Residue replacements in a minibinder against an Eggerthella GyrI-like protein

The target is a GyrI-like domain-containing protein from Eggerthella.

Target sequence: MGYEVRVEQTAKRVVYGVGMASNDRMLARDIDRLAKVRAEAADASAGTTVPLFVISHAYDSSTGDCELFVGGEAEADGLERFAIPAGAYARIELAPALRALWGASVGKAKRWLYTTWLPTSGYVALNLEYEHHTEKTLGRRPRVDLLFAIEKTQAEGTCR

Starting binder: QDEFYELENLAVQVVDSLDDGDVSASEGRQILRGIFEAMGSDDERAQALYRELMRELAELEEEEEEEQ

Modelled complex:
């Protein structure tokens, strides 16, 4: 069984947060670190822990490196601006069984998306993906949306 | 570092068995304890992951009991 994928047109969204270079081995640790840094700068005592965006982009296939950005809606001193571009996105709603396995659950869904769904979908990936944390993410049975920037491929027809 | 990913991968298999209904949360905790003890890891990241997994499985076990 695979995942249910919904293709949506999404408007541009500006978020504020912190970024760093990361890679697959360090990604979970780096996300944790950046989420804490952002929460401190955004004054988490105001009770605005969602929405939160965990963004991976600029993947370099020759090194396996990427850029990580963790942001929310609140602008504050020490936070950077990141614009999530408008466009088509593939969306998966994920229900990780345990929070301690969040990274593994997300990684499993990503691997399936890129290796199973994308090759036959009629789309190509645009090297940006993110987790969208909402109120549903804070519950006992957390749910999170994974979004993958995509673009419809132009089928190469036969000449004539 | 490898010990962290080894534990993580084995824990995913335990969770898959929980989701399939093949093991209970209590059984899952016992399996993970045996795995971690056999690893004998002194890696800080692996120990932290182990503690969090055990805590979450204990919470899941309580939820399963409340649903009865």
């Amino acid at each position: 069984m695979g995942y249910e994928v919904r293709v949506e047109q999404t408007a541009k969204r500006v978020v504020y947060g912190v970024g760093m270079a990361s890679n697959d081995r360090m990604l979970a640790r780096d996300i944790d670190r950046l989420a804490k840094v952002r929460a401190e700068a955004a004054d988490a005592s105001a009770g605005t822990t969602v929405p939160l965006f965990v963004i991976s982009h600029a993947y370099d296939s020759s090194t396996g490196d990427c850029e990580l950005f963790v942001g929310g809606e609140a602008e504050a001193d020490g936070l950077e601006r990141f614009a999530i571009p408008a466009g088509a996105y593939a969306r998966i709603e994920l229900a990780p069984a345990l929070r301690a396995l969040w990274g593994a659950s997300v990684g499993k869904a990503k691997r399936w998306l890129y290796t199973t769904w994308l090759p036959t979908s009629g789309y190509v990936a645009l090297n940006l993906e993110y987790e969208h944390h909402t109120e549903k993410t804070l519950g006992r049975r957390p749910r999170v949306d994974l979004l993958f920037a995509i673009e419809k491929t132009q089928a190469e027809g036969t000449c004539r | 570092q490898d010990e962290f990913y080894e534990l993580e991968n084995l824990a995913v298999q335990v969770v898959d068995s929980l989701d399939d209904g093949d093991v209970s949360a209590s059984e899952g905790r016992q399996i993970l304890r045996g795995i971690f003890e056999a690893m004998g890891s002194d890696d800080e990241r692996a120990q932290a992951l182990y503690r969090e997994l055990m805590r979450e499985l204990a919470e899941l076990e309580e939820e399963e009991e409340e649903e009865q």

All structures and effects on binding described here are computed predictions, not measurements.

1. Q: The starting binder is the first baseline. Its Glu56, in helix 3, rests against target Leu98 and Arg99 and hydrogen-bonds to the backbone of Arg99 and Ala100. What does E56P do? A: It is predicted to be strongly deleterious, and the mutant cannot be placed reliably on the target. Proline lacks the carboxylate that accepts backbone hydrogen bonds and also tends to break helices, so either effect could contribute.

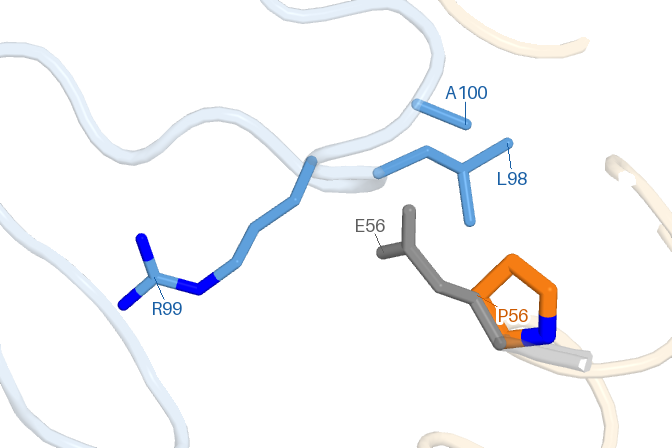
E56P is shown near target Leu98, Arg99 and Ala100, with the old side chain gray, the new one orange and target residues blue. In every panel, a dashed line is a polar contact in that particular model; some don't hold up in repeat predictions, and the text doesn't count them.

2. Q: Binder Asp19, in helix 1, grazes target Ala97, while binder Leu57, in helix 3, lies against target Leu98. How do D19Y and L57F fare together? A: The calculation disfavors the pair. The new Tyr19 lies against target Ala95 and Ala97, and binder Phe57 keeps the contact with target Leu98. These contacts do not explain the setback, and neither aromatic ring can be blamed separately.

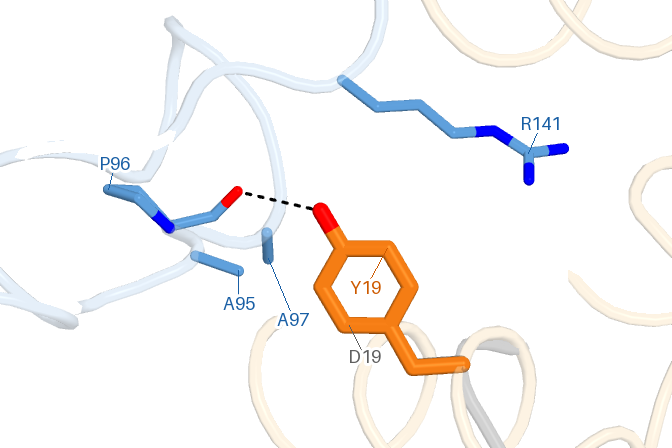
D19Y is shown with target Ala95, Pro96, Ala97 and Arg141.

3. Q: Binder Asp16, in helix 1, forms a salt bridge with target Lys108, whereas binder Glu59, in helix 3, has no lasting target partner. What follows from D16E with E59V? A: The mutant is predicted to stabilize the complex and becomes the baseline. Binder Glu16 lies along target Lys108 and forms a salt bridge with Arg111, while binder Val59 only brushes target Arg140. Along helix 1, binder Val12 meets target Ala104, binder Leu18 meets target Leu98, and binder Asp19 hydrogen-bonds to the backbone of target Ala97. In exchange, binder Glu8, Ala11 and Val15 leave target Ala104, Leu101 and Leu98, respectively. Glutamate's extra methylene plausibly supplies the reach for the new bridge, although the two replacements are not tested apart.

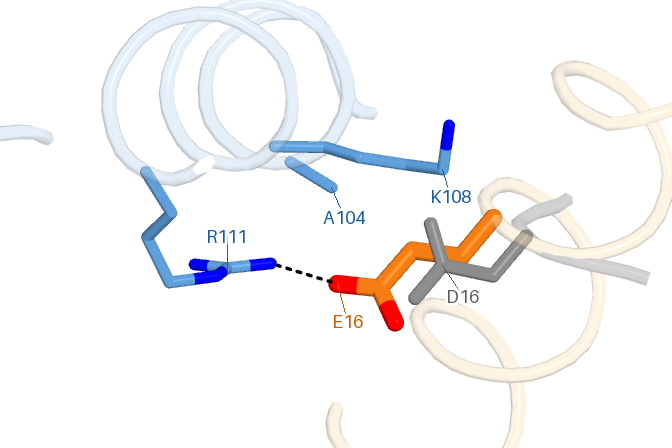
D16E is shown with target Ala104, Lys108 and Arg111.

4. Q: Val15, in binder helix 1, sits against target Leu101. What is the effect of V15A? A: This replacement is predicted to be harmful. Binder Ala15 contacts target Leu98 instead, and binder Leu18 loses that partner. Binder Glu16 trades its bridge to target Arg111 for one to Lys108, and binder Asp19 loses a hydrogen bond to target Ser105. Valine's branched side chain probably fills the space beside the target's leucines in a way that a lone methyl group cannot.

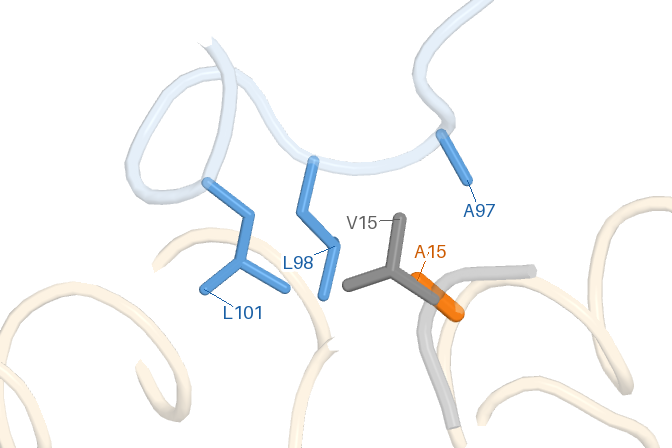
V15A is shown with target Ala97, Leu98 and Leu101.

5. Q: Binder Glu56 still touches target Leu98 and Arg99 and hydrogen-bonds to the backbone of Arg99 and Ala100. What happens with E56A? A: The calculation strongly disfavors it and finds no dependable binding arrangement. Alanine suits helices well, so helix breaking cannot account for both this result and that of proline. The likelier shared cause is loss of the glutamate's hold on the target loop.

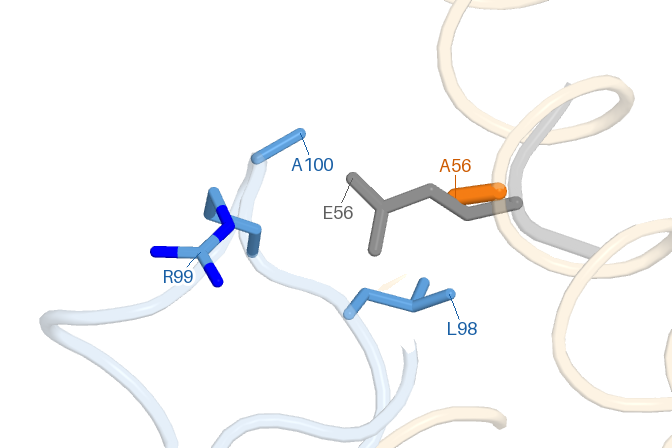
E56A is shown with target Leu98, Arg99 and Ala100.

6. Q: In binder helix 1, Val15 touches target Leu101, Asp19 hydrogen-bonds to target Ala97 and Ser105, and Asp20 forms a salt bridge with target Lys108. What do V15L, D19M and D20N do together? A: They are predicted to destabilize the complex greatly. Binder Leu15 spreads across target Ala97, Leu98 and Leu101, but the new Met19 only skims target Ala97 and the new Asn20 has no steady partner. Binder Glu16 again switches its bridge from target Arg111 to Lys108. The added nonpolar contact apparently cannot make up for the lost polar interactions, though the larger leucine may itself displace the helix.

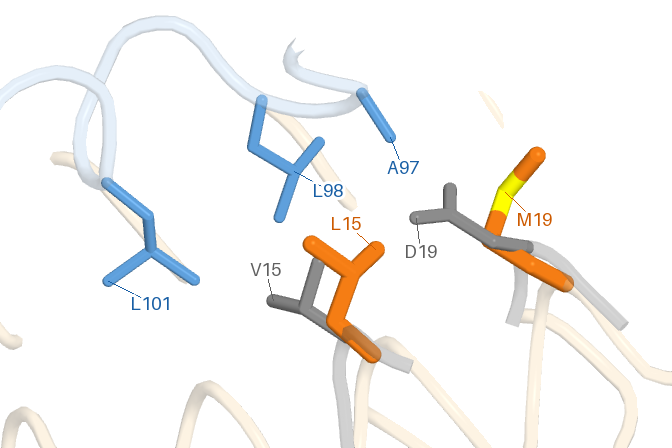
V15L and D19M are shown with target Ala97, Leu98 and Leu101.

7. Q: Gln1, in the loop at the binder's amino terminus, makes no persistent contact with the target. What does Q1S do? A: It is predicted to be beneficial and is carried into the baseline. The serine makes no persistent contact either, so the interface offers no explanation for the gain.

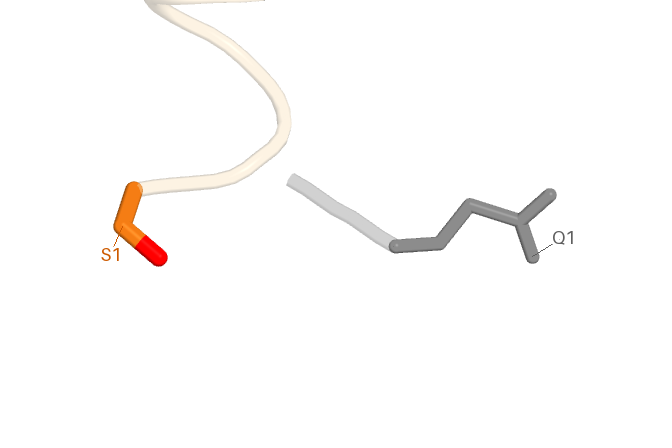
Q1S is shown with no target residue close enough to be drawn.

8. Q: In binder helix 1, Tyr5 now rests on and hydrogen-bonds to target Arg29, and Ala11 grazes target Leu101. Binder Glu64, in helix 3, has no steady partner. How does a mutant with Y5D, A11S and E64Q fare? A: The calculation favors it, and all three replacements join the baseline. Binder Asp5 and Gln64 make no lasting target contact, and Ser11 still only grazes target Leu101. The tyrosine's interaction therefore seems dispensable, but the contacts do not reveal which replacement helps or why.

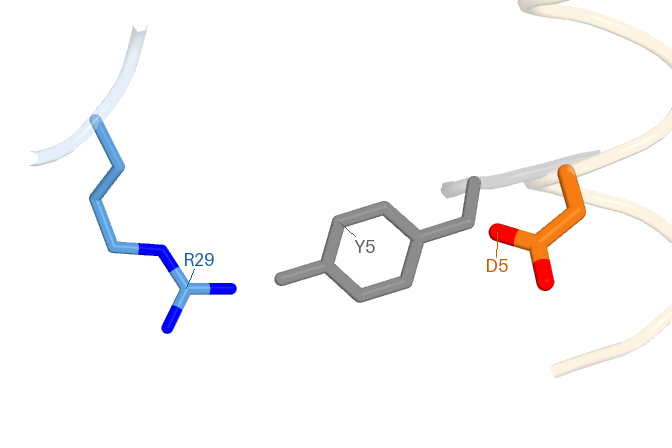
Y5D is shown with target Arg29.

9. Q: Binder Val15 lies against target Leu101, and binder Glu62, in helix 3, has no regular contact with the target. What comes of V15A with E62A? A: A large destabilization of the complex is predicted. Binder Ala15 still reaches target Leu101, which exchanges binder Leu49 for Leu53 as a neighbor. Poorer filling at position 15 would agree with mutant 4, but the larger penalty could reflect E62A or the changed baseline.

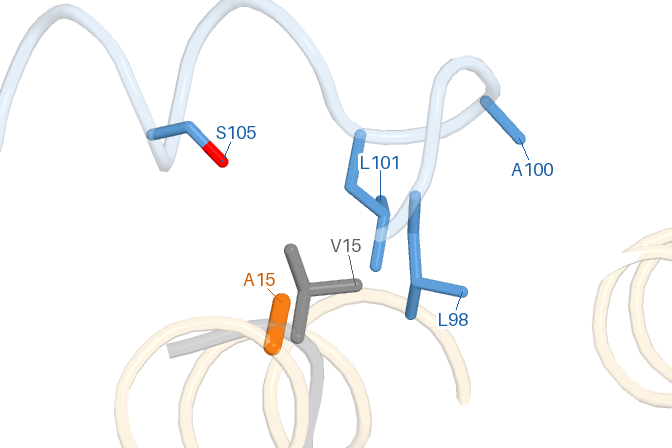
V15A is shown with target Leu98, Ala100, Leu101 and Ser105.

10. Q: Binder Val12, in helix 1, sits against target Ala104, and binder Glu67, in helix 3, forms a salt bridge with target Arg141. What is the effect of V12L with E67A? A: The combination is predicted to be very harmful. The bridge from position 67 disappears, and the binder shifts, with its Leu12 touching target Leu101, Ala104 and Lys108. Binder Glu16, Leu18 and Asp19 lose their respective links to target Arg111, Leu98 and the Ala97 backbone, all gained in mutant 3. Either the rearrangement of helix 1 or the missing charge pair could be responsible.

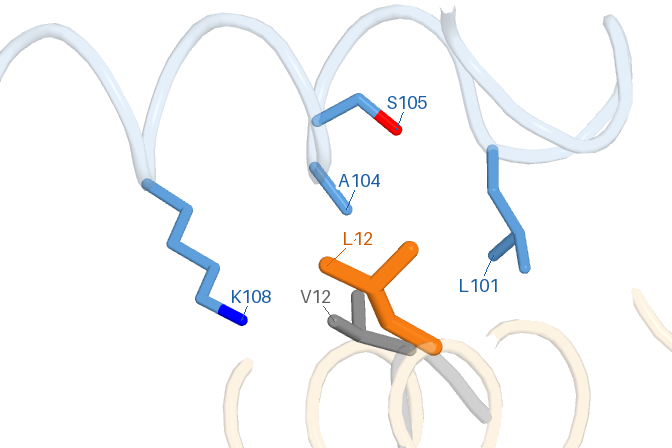
V12L is shown with target Leu101, Ala104, Ser105 and Lys108.

11. Q: Binder Leu60, in helix 3, lightly contacts target Ala97 and Leu98, while binder Val12 rests on target Ala104. What if V12L is paired with L60I? A: This mutant is strongly disfavored by the calculation. Binder Ile60 brushes only target Leu98, while binder Leu12 makes the same contacts as in mutant 10, and the same helix 1 links are lost. Since binder Glu67 is retained here, suspicion falls on the shared leucine.

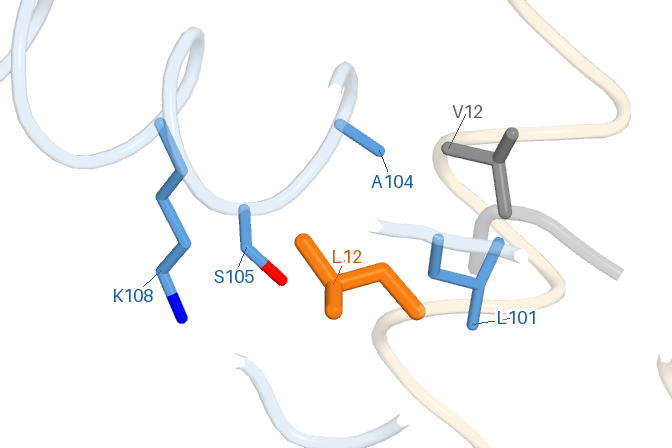
V12L appears beside target Leu101, Ala104, Ser105 and Lys108.

12. Q: Binder Ala48, in helix 3, has no steady target partner. What happens when A48R accompanies V12L and L60I, which replace the binder residues next to target Ala104 and to Ala97 and Leu98? A: The three are predicted to be highly deleterious. The new Arg48 finds no partner either, and the other contacts change as in mutant 11. The added charge seems to do nothing to offset the disturbance along helix 1.

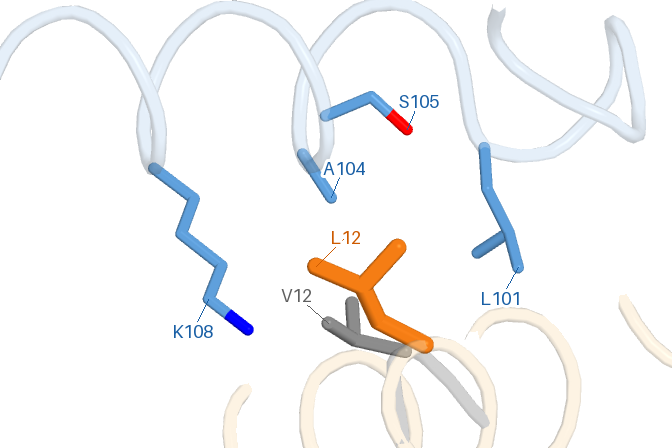
Target Leu101, Ala104, Ser105 and Lys108 are drawn around V12L.

13. Q: Binder Val15 contacts target Leu101. In binder helix 3, Arg51 has no lasting target contact and Leu60 skims target Ala97 and Leu98. How do V15A, R51E and L60I fare? A: They are predicted to destabilize the complex severely. Binder Ala15 moves to target Leu98, while binder Glu51 and Ile60 behave much like their predecessors. Binder Glu16, Leu18 and Asp19 again lose their links to target Arg111, Leu98 and Ala97. The resemblance to mutant 4 suggests that the alanine contributes, without clearing the other replacements.

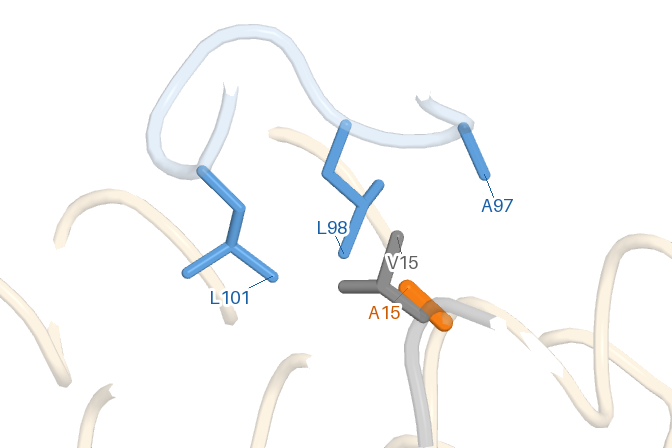
V15A appears beside target Ala97, Leu98 and Leu101.

14. Q: Binder Glu16 lies along target Lys108 and bridges to Arg111. In binder helix 3, Glu52 touches target Ala100, and Glu56 lies across target Leu98 to Ala100 with its backbone hydrogen bonds intact. What do E16S, E52D and E56I do? A: The calculation heavily disfavors this mutant and gives it no trustworthy position on the target. Serine cannot form a salt bridge, aspartate has less reach, and isoleucine's side chain cannot hydrogen-bond. Given mutants 1 and 5, losing binder Glu56 may be enough, so little can be inferred about the other two.

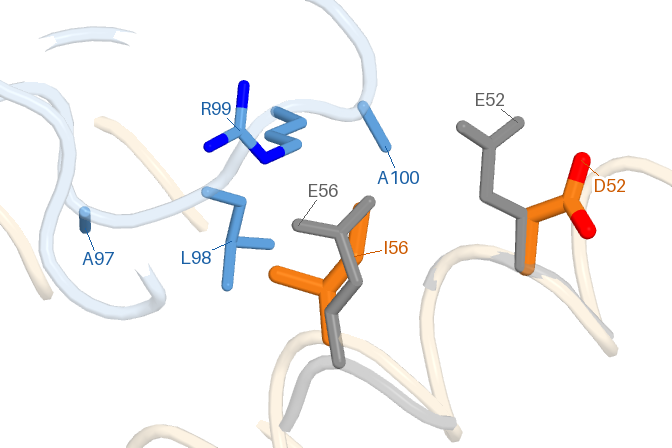
E56I and E52D are shown on the baseline's pose with target Ala97, Leu98, Arg99 and Ala100.

15. Q: Binder Val12 meets target Ala104, and binder Asp20 pairs with target Lys108. What results from V12W with D20W? A: The two tryptophans are predicted to be very harmful, and no reliable complex emerges. A bulky indole at position 12 probably crowds the target helix, and one at position 20 removes an acid facing a lysine. Their shares of the penalty are unknown.

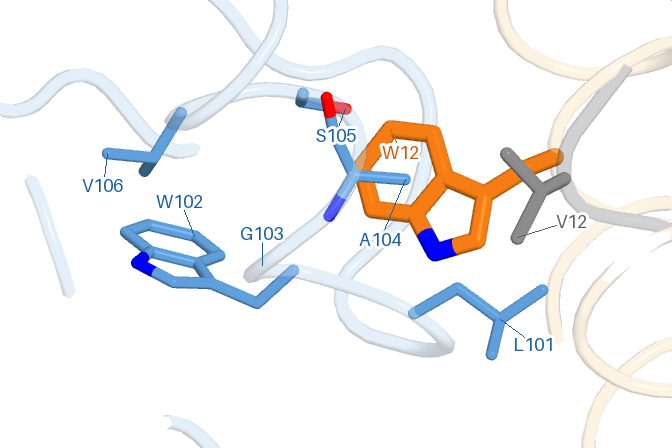
V12W is shown on the baseline's pose with target residues Leu101 through Val106.

16. Q: Binder Val12 and Val15 contact target Ala104 and Leu101, respectively. What happens when V12L enlarges one and V15A shrinks the other? A: The predicted effect is strongly deleterious. Binder Leu12 touches target Leu101, Ala104 and Ser105, while binder Ala15 makes only glancing contact with target Ala97, Leu98 and Leu101. Binder Glu16 loses target Arg111, and binder Leu18 loses target Leu98. Volume removed at one position apparently does not compensate for volume added a turn away.

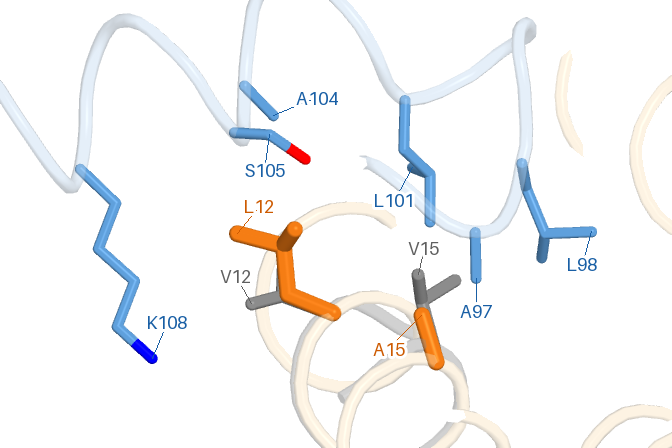
V12L and V15A are shown with target Ala97, Leu98, Leu101, Ala104, Ser105 and Lys108.

17. Q: With binder Val12 resting against target Ala104, what does V12L do alone? A: It is predicted to destabilize the complex greatly. Binder Leu12 contacts target Leu101, Ala104, Ser105 and Lys108, yet binder Glu16 switches its bridge from target Arg111 to Lys108, and binder Leu18 and Asp19 let go of target Leu98 and Ala97. This replacement is thus sufficient for a large penalty and probably explains much of the result in mutants 10, 11, 12 and 16. The longer side chain seems to win contacts for itself by pushing its neighbors out of position.

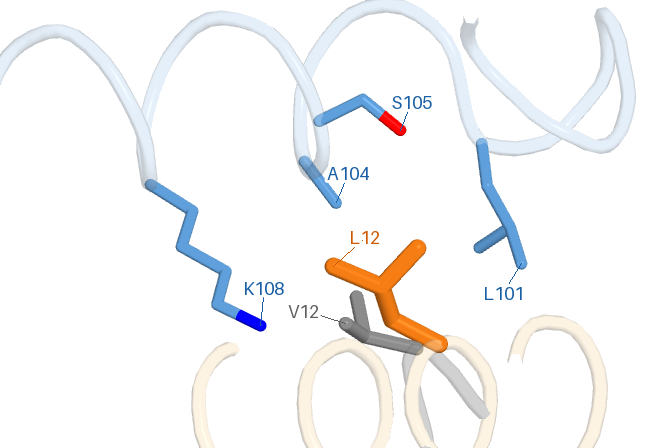
The single replacement V12L is shown with target Leu101, Ala104, Ser105 and Lys108.

18. Q: Binder Asp20 pairs with target Lys108. In binder helix 3, Leu53 touches target Ala100 and Glu63 forms salt bridges with target Arg140 and Arg141. How do D20K, L53I and E63T fare? A: The calculation strongly disfavors them. Binder Lys20 and Thr63 have no steady partners, and binder Ile53 moves to target Leu101. Binder Val12, Glu16 and Leu18 lose target Ala104, Arg111 and Leu98, respectively. Removing acids that face basic residues is a likely cause, perhaps compounded by repulsion between lysines, but the isoleucine may also contribute.

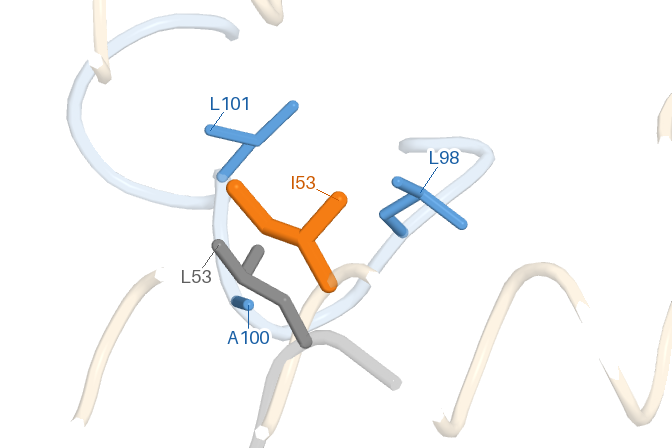
L53I is shown with target Leu98, Ala100 and Leu101.

The best design overall is mutant 8, which carries Q1S, Y5D, A11S, D16E, E59V and E64Q. The calculation strongly favors it over the starting binder and models its interface with confidence.

Final binder: SDEFDELENLSVQVVESLDDGDVSASEGRQILRGIFEAMGSDDERAQALYRELMRELAVLEEEQEEEQ

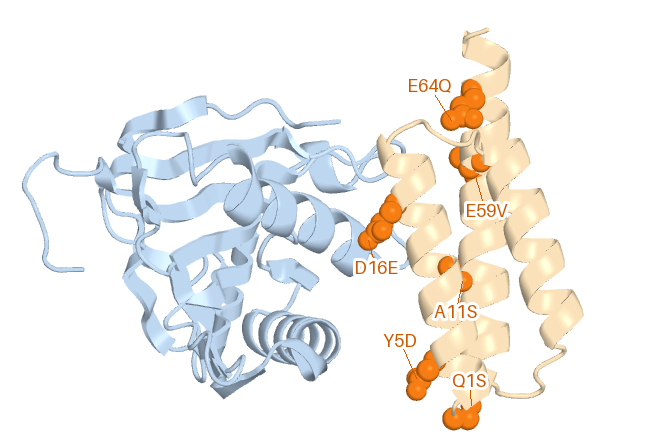
The whole final complex is shown with the target pale blue, the binder pale orange and the side chains that differ from the start as orange spheres.

The predictions favor a binder that fits nonpolar side chains around the target loop from Ala97 to Leu101 and offers acids to its backbone and to nearby basic residues. In binder helix 3, the clearest preference is for Glu56, which hydrogen-bonds to the backbone of target Arg99 and Ala100. Binder Leu49, Glu52, Leu53 and Leu57 cover the same loop, and binder Glu63 and Glu67 meet the target's Arg140 and Arg141 patch, though none of these is tested alone.

In binder helix 1, the predictions favor valine at position 12 against target Ala104 and at position 15 against target Leu101. That fit accompanies binder Leu18 on target Leu98, binder Glu16 reaching target Arg111, binder Asp19 bonding to target Ala97 and Ser105, and binder Asp20 pairing with target Lys108. Support for these acids comes only from combined replacements. The calculations argue against replacing binder Glu56, enlarging position 12, shrinking position 15 and, less certainly, neutralizing or reversing the acids that face the target's lysine and arginines.